Editing an antibody Fv against a Rhabditida HMG box protein

The target was an HMG box domain-containing protein from Rhabditida: MTKKKSNGFMFFADSRRAFYEAEAGCNFGSKRLVERAADDWKQMSHTEQEHWKTESKRRAEEQL

The starting Fv, numbered sequentially along each chain, was: VH: EVQLVESGGGLVQPGGSLRLSCATSGYTYSFSFIHWVRQAPGKGLEWVASIYTRDGTTNYNQRFKGRFTISLDKSKRTAYLQMNSLRAEDTAVYYCASGISYPGAYWGQGTLVTVSS VL: DIQMTQSPSSLSASVGDRVTITCRASQSLSGYGYLAVHWYQQKPGKAPKVLISYGLPSDSGVPSRFSGSGSGTDFTLTISSLQPEDFATYYCQHSDSIPVTFGQGTKVEIK

A model of the two together, with the target as the first chain:
């Protein structure tokens, strides 16, 4: 059983890509984006993480 | 329990220098940021700088570039703000705060810096 | 740099009132802009406390009467029914780009 990146986490990471790239002064591949976003995600409260998970599900349901 | 405690504030003459300390406990330095935020008396909050504790990457408000330097000593679990060429307008309470790309849940009590003749 | 301008600078209100505070960015924030706007509460003599992150309460201890909204350049903090403990100064902040910047603050006072 692996601990995969959730849809909420990936939505968060994608929304922050531009900020992280500006912060670093270079473009990120997927691996580097995930590593950088995970550092932020680990410091976020459970409530904050749940907001992103809920928003990710809401967007997925709207696309049906 | 996460705690941040600022120290090193005081009275300094214009043109002088001062180093602030932010001692942390319960905070992991592998995956987090420390921020400095200041507040002049009766005024609003102003973001000063941040340091990424994983690799030491720093970011500055351009207003302070060249005069203020943020740094980190992981072995002492302490961040610093070196302030040079101080001016009267630098008079403020200086807070350190935990966070990610922006100041987050844990803030110190602040340390007062007064720049006056 | 993106500047955040709050209005009003101060307001007087009674317990039970609905209060709105606005914050205008000097340029449009990206995508889901309110997700890049955060709100802080500060009481006299105390450090700021993050209240709203990503448009919603930052943790389970933040009352549900606080909410954030907005897009583009215009963002709003709403307190649906003001309580005695809500009299404080409120700051917006963006994290859309470096430097992250705060608004100048809005003081909420007892009428």
């Amino acid at each position: 059983m692996t601990k995969k990146k959730s849809n909420g986490f990936m939505f968060f990471a994608d929304s922050r890509r531009a900020f992280y790239e500006a912060e670093a002064g270079c473009n990120f591949g997927s691996k580097r984006l995930v590593e950088r976003a995970a550092d932020d995600w680990k410091q976020m409260s459970h409530t904050e993480q749940e907001h992103w998970k809920t928003e990710s599900k809401r967007r997925a349901e709207e696309q049906l | 329990e996460v705690q941040l405690v600022e120290s090193g504030g005081g009275l300094v003459q214009p043109g002088g220098s001062l180093r602030l300390s932010c001692a942390t406990s319960g905070y992991t330095y592998s995956f987090s940021f420390i921020h400095w935020v200041r507040q002049a008396p009766g005024k609003g909050l102003e973001w000063v700088a941040s340091i990424y504790t994983r690799d030491g990457t720093t970011n500055y408000n351009q207003r302070f570039k060249g005069r203020f330097t943020i740094s980190l000593d992981k072995s002492k679990r302490t961040a610093y703000l070196q302030m040079n060429s101080l001016r009267a307008e630098d008079t403020a309470v200086y807070y350190c705060a935990s966070g990610i790309s922006y100041p987050g849940a844990y803030w110190g009590q602040g340390t007062l810096v007064t720049v006056s003749s | 740099d993106i500047q955040m301008t709050q209005s009003p600078s101060s307001l007087s209100a009674s317990v039970g009132d609905r209060v709105t505070i606005t914050c205008r960015a000097s340029q449009s924030l990206s995508g889901y802009g309110y997700l890049a706007v955060h709100w802080y509460q500060q009481k006299p003599g105390k450090a700021p406390k993050v209240l709203i992150s990503y448009g919603l309460p930052s943790d389970s201890g933040v009352p549900s009467r606080f909410s954030g909204s907005g897009s583009g350049t215009d963002f709003t903090l709403t307190i649906s029914s003001l309580q005695p403990e809500d009299f404080a100064t409120y700051y917006c902040q963006h994290s859309d780009s470096i430097p992250v910047t705060f608004g100048q603050g809005t003081k909420v006072e007892i009428k």

All structures and binding effects described here were predicted by computation, and none was measured.

1. The first variant was VH D55N + VL L35V. VH D55 had no stable contact with the target, while VL L35 lay against target W52. Predicted affinity increased greatly, and this became the current lead, with both edits carried forward. Neither new residue made a lasting contact, but VL Y34 now rested on target H51 and hydrogen-bonded to its backbone, and VL Y32 gained a backbone hydrogen bond with target R59. Packing was lost between VL S53 and target E48, and between VL Y54 and target M44. The smaller valine may have let CDR-L1 settle more closely, though neither edit was tried alone.

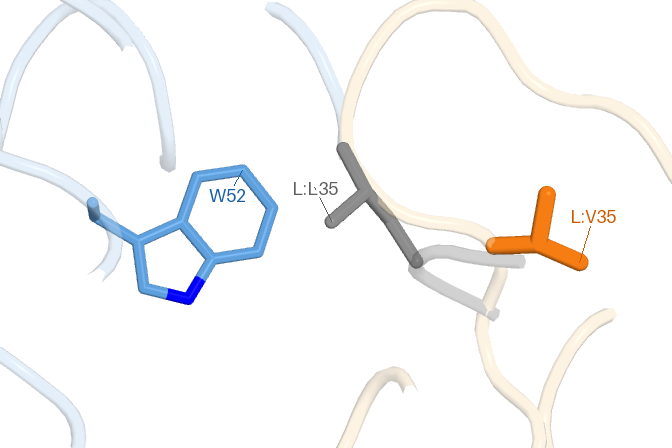
VL L35V beside target W52, with the old side chain in gray, the new one in orange and the target residue in blue. These views use one predicted model apiece and draw its polar contacts as dashes; some don't hold up in repeat predictions, and the text doesn't count them.

2. Next came VH F31G + VL D59L. The VH F31 ring had leaned on target D39, and VL D59 only grazed target S45 and T47. Computed binding went down sharply. The Fv could not be placed reliably on the target, so there were no new contacts to read. Glycine removes the ring and loosens the backbone, a plausible cost in CDR-H1, but the VL edit may also have contributed.

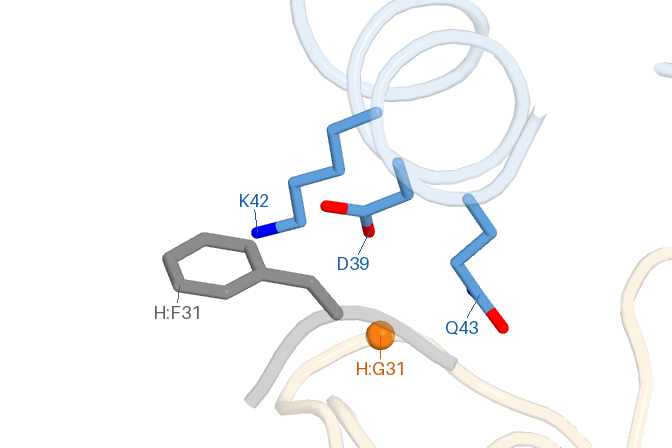
VH F31G with target D39, K42 and Q43.

3. VH F31Y, on its own, added a hydroxyl to the ring that touched target D39. The variant ranked far worse than the current lead. The tyrosine lay against target D39 and K42, while across the interface VL Y32 lost its backbone hydrogen bond with target R59. The hydroxyl found no hydrogen-bond partner on the target and may have nudged the Fv out of position, although the local contacts hardly explained so large a drop.

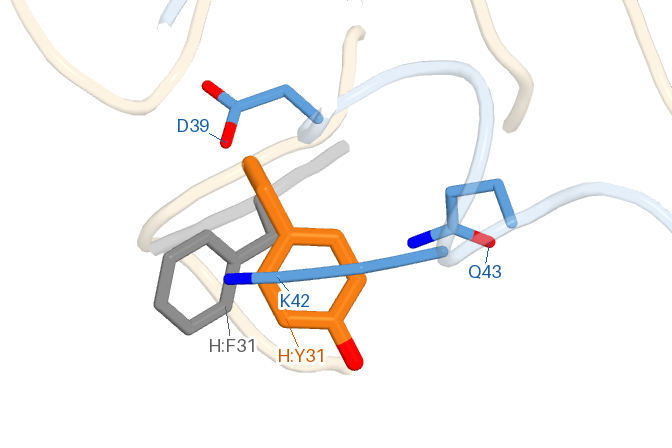
VH F31Y beside target D39, K42 and Q43.

4. VH R54Y replaced the CDR-H2 arginine that formed a salt bridge with target D39. The modelled interaction got much weaker, and no dependable binding geometry emerged. Tyrosine can donate a hydrogen bond but has no positive charge to pair with a carboxylate, so losing the salt bridge was the likeliest cause.

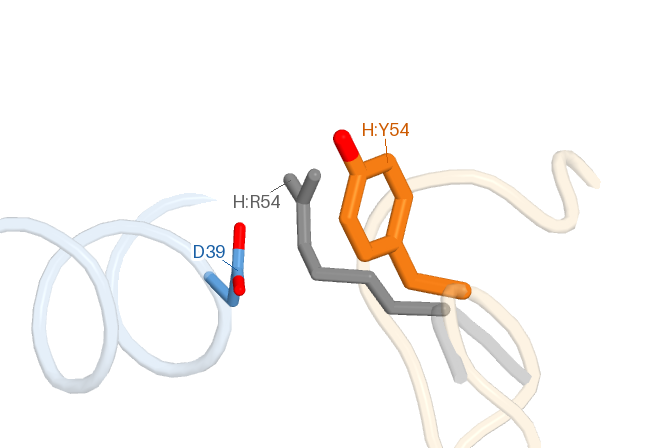
VH R54Y and target D39.

5. VL L56F put an aromatic ring in place of the CDR-L2 leucine resting on target H51. Predicted affinity decreased. The phenylalanine still touched H51, but VL Y34 lost both its packing and its hydrogen bond there, and VL P57 lost its backbone hydrogen bond to the same residue. The larger, stiffer side chain probably kept its own contact by crowding its neighbors away from the histidine.

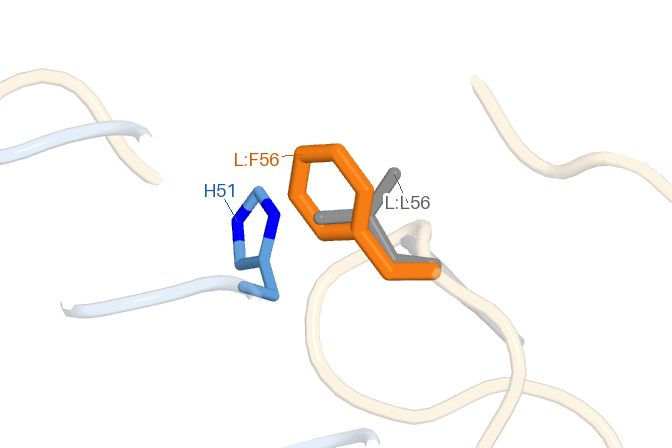
VL L56F next to target H51.

6. VH S101F + VL D96Y placed an aromatic residue in each CDR3. VH S101 had hydrogen-bonded to target R16 and touched F19, whereas VL D96 only brushed those same residues. The pair was computed to be strongly unfavorable, and the arrangement of the complex was left uncertain. Phenylalanine cannot reproduce the serine's hydrogen bond, and the VL edit removed a negative charge near target R16. Either loss, or the combined bulk, could have been responsible.

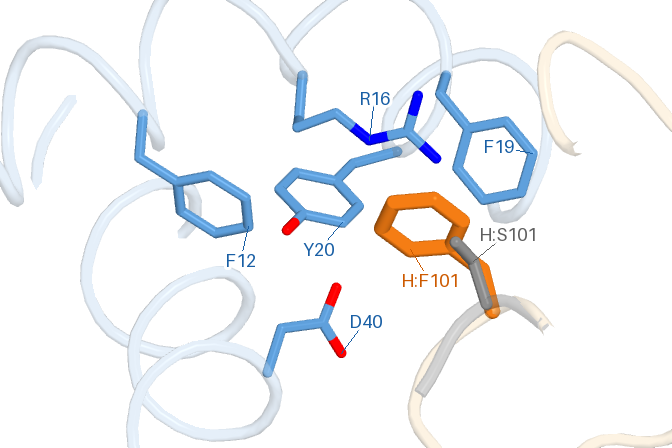
VH F101 from the S101F variant, laid onto the earlier design's pose, with target F12, R16, F19, Y20 and D40.

7. VH F31Y + VL S53H changed the ring beside target D39 together with a framework serine that hydrogen-bonded to target E48. Computed binding fell a long way, with no trustworthy model of the complex to inspect. Histidine might not fit where the short serine reached the glutamate. However, VH F31Y had already been very costly alone, so this variant said little about the VL position.

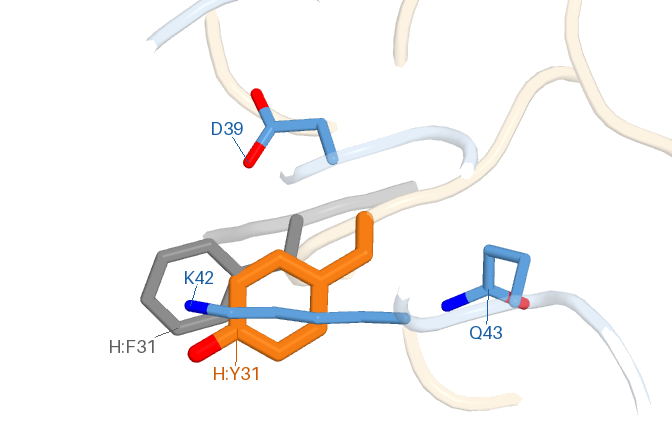
VH F31Y shown with target D39, K42 and Q43.

8. VL S60Y enlarged a residue linked to target T47 by a backbone hydrogen bond. It ranked worse than the current lead. That bond survived, and there was even new packing elsewhere, of VH F31 against target K42 and Q43 and of VH R54 against target D39. These contacts did not explain the decline, and showed that extra contacts need not mean higher predicted affinity.

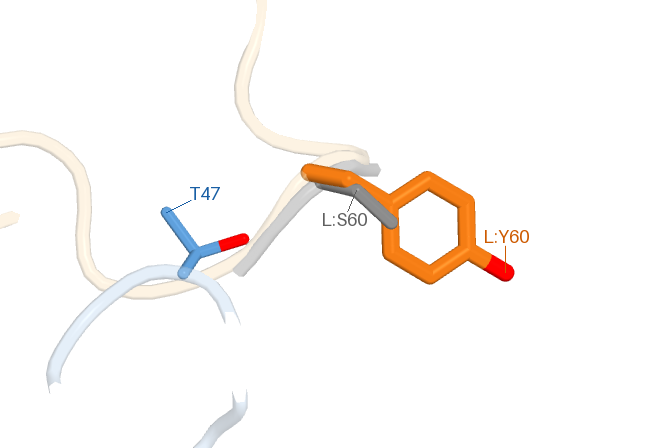
VL S60Y near target T47.

9. In VH F33Y + VH S101Y, the old phenylalanine had lain against target R36, and the serine had bonded to target R16 while touching F19. The modelled interaction got weaker. VH Y33 touched and hydrogen-bonded to target E23 and R36, and VH Y101 spread over target F12, R16 and F19 without the serine's hydrogen bond. VH T57 and N59 also reached target E23, and VH R54 packed against target D39. Meanwhile, VL Y32 let go of target D14 and R59, and VL Y34 lost its bond to the target H51 backbone. The VH gains apparently came at the expense of CDR-L1.

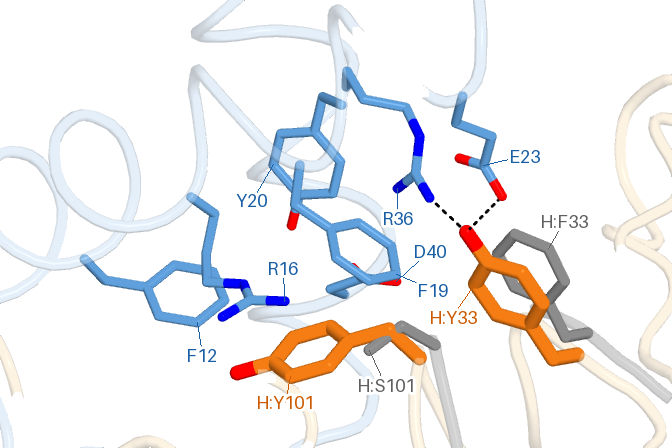
VH S101Y + VH F33Y among target F12, R16, F19, Y20, E23, R36 and D40.

10. VL I98F exchanged the CDR-L3 isoleucine that sat against target F19 and E23. Predicted affinity went down. The new ring kept F19 but no longer met E23, and VH F33 came away from target R36. In return, VH F31 reached target K42 and Q43, and VH Y102 hydrogen-bonded to target E48. The compact, branched isoleucine seemed to suit this spot better than a flat ring that rearranged other contacts.

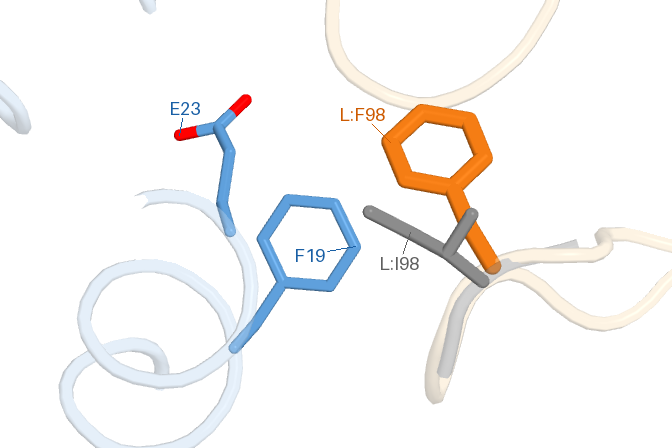
VL I98F with target F19 and E23.

11. VH S32A + VL S95N altered two serines, the first touching target Q43 and the second making a backbone hydrogen bond with target R16. The variant ranked far worse, and its position on the target could not be established. Even a backbone bond depends on loop shape, which asparagine may have changed, but that effect could not be separated from the loss of the VH hydroxyl.

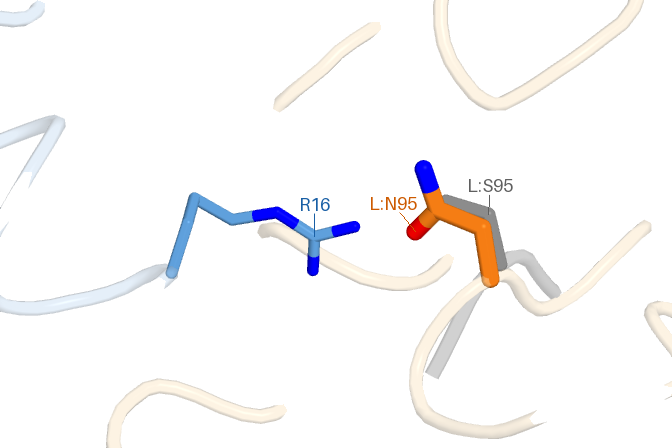
VL S95N beside target R16.

12. VH F31Y + VL S58P again changed the ring at target D39, this time along with a CDR-L2 serine joined to target S45 by a backbone hydrogen bond. Computed binding dropped steeply, and the prediction settled on no clear binding mode. Proline restricts the backbone and lacks an amide hydrogen, so it could have disturbed that bond, although VH F31Y might have accounted for the drop by itself.

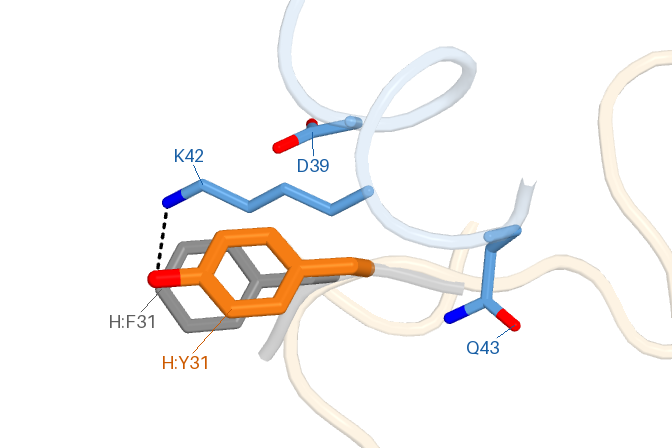
Target D39, K42 and Q43 around VH F31Y.

13. VL Y32S + VL Y54T swapped two tyrosines for small polar residues. VL Y32 had covered target F11, D14 and S15 and made a backbone hydrogen bond with R59. VL Y54 had nestled against target F12, R16 and W52 and hydrogen-bonded to R16. This was computed to be highly unfavorable, and no convincing complex formed. Stripping both rings from the target's aromatic surface probably removed important hydrophobic packing, though the share due to each was unknown.

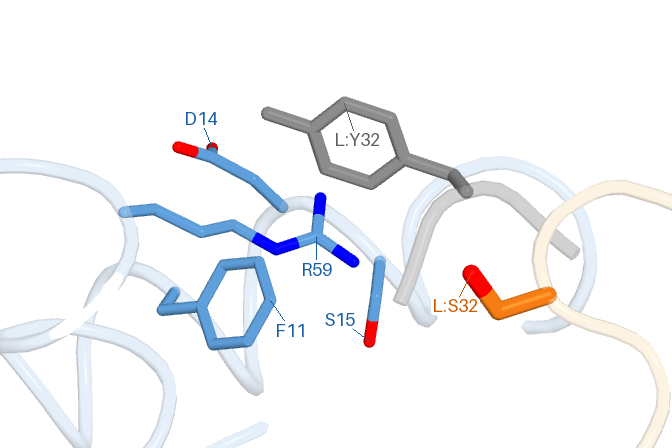
VL Y32S, with the variant laid onto the earlier design's pose, near target F11, D14, S15 and R59.

14. VL S60E introduced a negative charge at the serine whose backbone bonded to target T47. The modelled interaction became much weaker. The bond remained and no other contact changed, so the contacts offered no explanation. Since tyrosine had also ranked worse here, the position may prefer a small side chain, with repulsion from nearby target E48 a possible extra cost for glutamate.

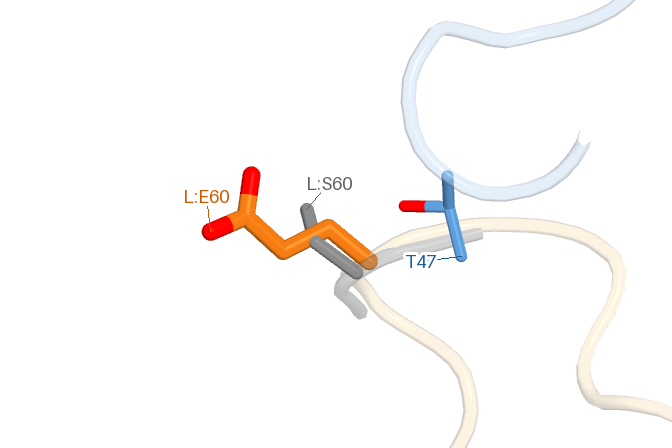
VL S60E and target T47.

15. VH S30Y put a large ring at a CDR-H1 position that had made no consistent contact with the target. Predicted affinity decreased. The tyrosine merely skimmed target D39, and the other contacts stayed as they were. It evidently added little useful surface, but why it did harm was unclear.

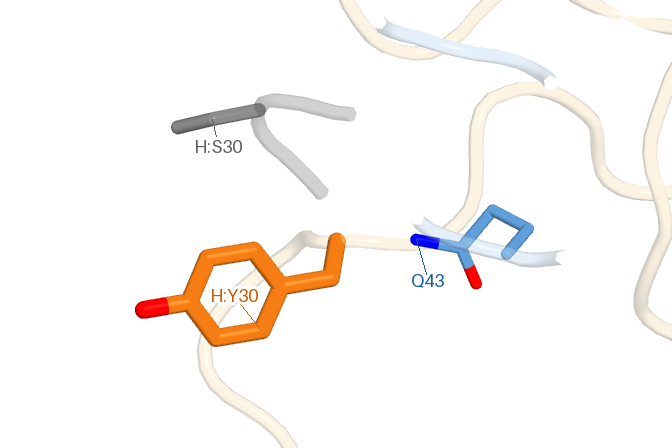
VH S30Y, with the old binder laid onto the new pose, near target Q43.

16. VL Y54F removed the hydroxyl from the tyrosine that lay against target F12, R16 and W52 and hydrogen-bonded to R16. Computed binding went up, and the variant became the current lead. The phenylalanine kept the same packing partners without the hydrogen bond. The ring therefore seemed to be the useful part, and in these largely aromatic surroundings, taking the hydroxyl out of water may have cost more than its bond repaid.

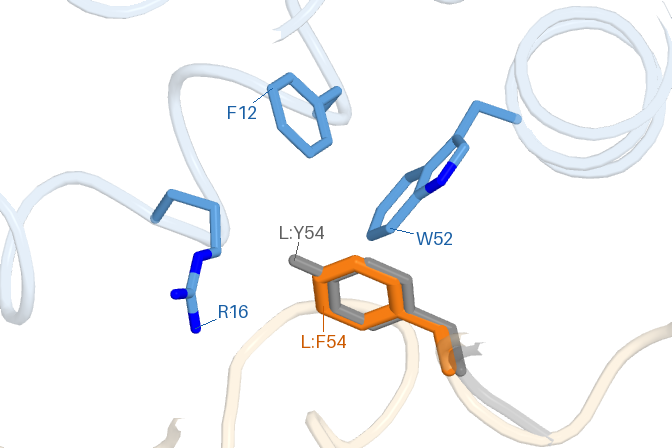
VL Y54F with target F12, R16 and W52.

17. VH F31T + VL L56Y was built on that lead, in which VH F31 touched target D39, K42 and Q43, and VL L56 rested on target H51. It ranked far worse. The threonine kept D39 and hydrogen-bonded to Q43 but gave up packing against K42 and Q43, while the tyrosine stayed on H51. VL Y32 lost target D14 and R59, and VL Y34 lost its bond to the target H51 backbone. That last loss echoed VL L56F, suggesting that a ring here again disturbed CDR-L1, though the smaller VH side chain could have mattered too.

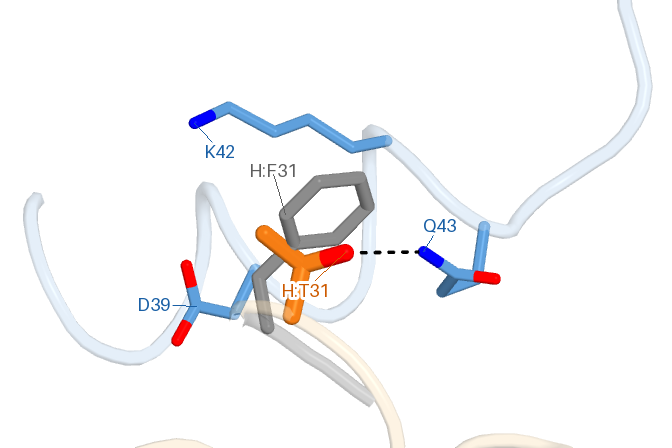
VH F31T beside target D39, K42 and Q43.

The best design overall was variant 16, which carried VH D55N + VL L35V + VL Y54F. It ranked far better than the starting Fv, and its interface was predicted with confidence.

Its sequence was: VH: EVQLVESGGGLVQPGGSLRLSCATSGYTYSFSFIHWVRQAPGKGLEWVASIYTRNGTTNYNQRFKGRFTISLDKSKRTAYLQMNSLRAEDTAVYYCASGISYPGAYWGQGTLVTVSS VL: DIQMTQSPSSLSASVGDRVTITCRASQSLSGYGYVAVHWYQQKPGKAPKVLISFGLPSDSGVPSRFSGSGSGTDFTLTISSLQPEDFATYYCQHSDSIPVTFGQGTKVEIK

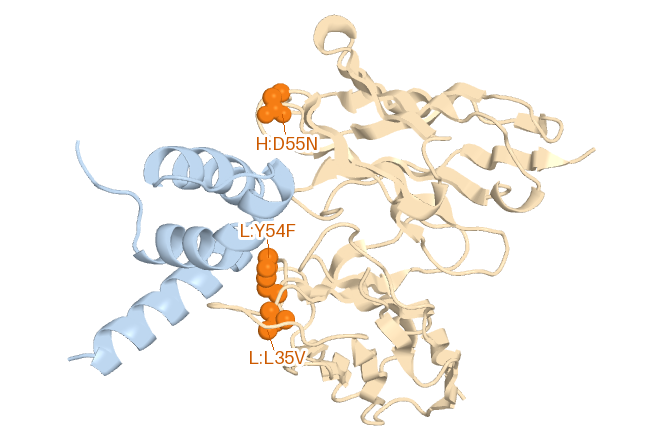
The whole final complex, with the target in pale blue, the binder in pale orange and the side chains that differ from the start as orange spheres.

On VL, the predictions favored aromatic packing, with Y32 on target F11, D14 and S15, Y34 on target H51, W52 and E55, and phenylalanine in preference to tyrosine at position 54, against target F12, R16 and W52. Aliphatic residues did better than rings at VL L56, beside target H51, and VL I98, beside target F19 and E23. VL S53, S58, S60 and S95 supplied hydrogen bonds, mostly through the backbone. VL V35 and VH N55 were favored as a pair, without steady contacts of their own.

On VH, the predictions favored phenylalanine at position 31 and the positive charge of R54, both at target D39. The best design also kept VH F33 on target R36 and the small, polar VH S101 at target R16. VH Y52, on target R36 and D39, and VH I100, on target D40, Q43 and M44, contributed contacts but were never varied.

The changes to avoid, by these predictions, were shrinking the contacting rings, removing the salt bridge, adding a hydroxyl at VH F31 or an acid at VL S60, and placing aromatics at small or aliphatic positions. Several poorer variants lost CDR-L1 hydrogen bonds to target H51 or R59, which made those bonds worth checking even after a distant edit.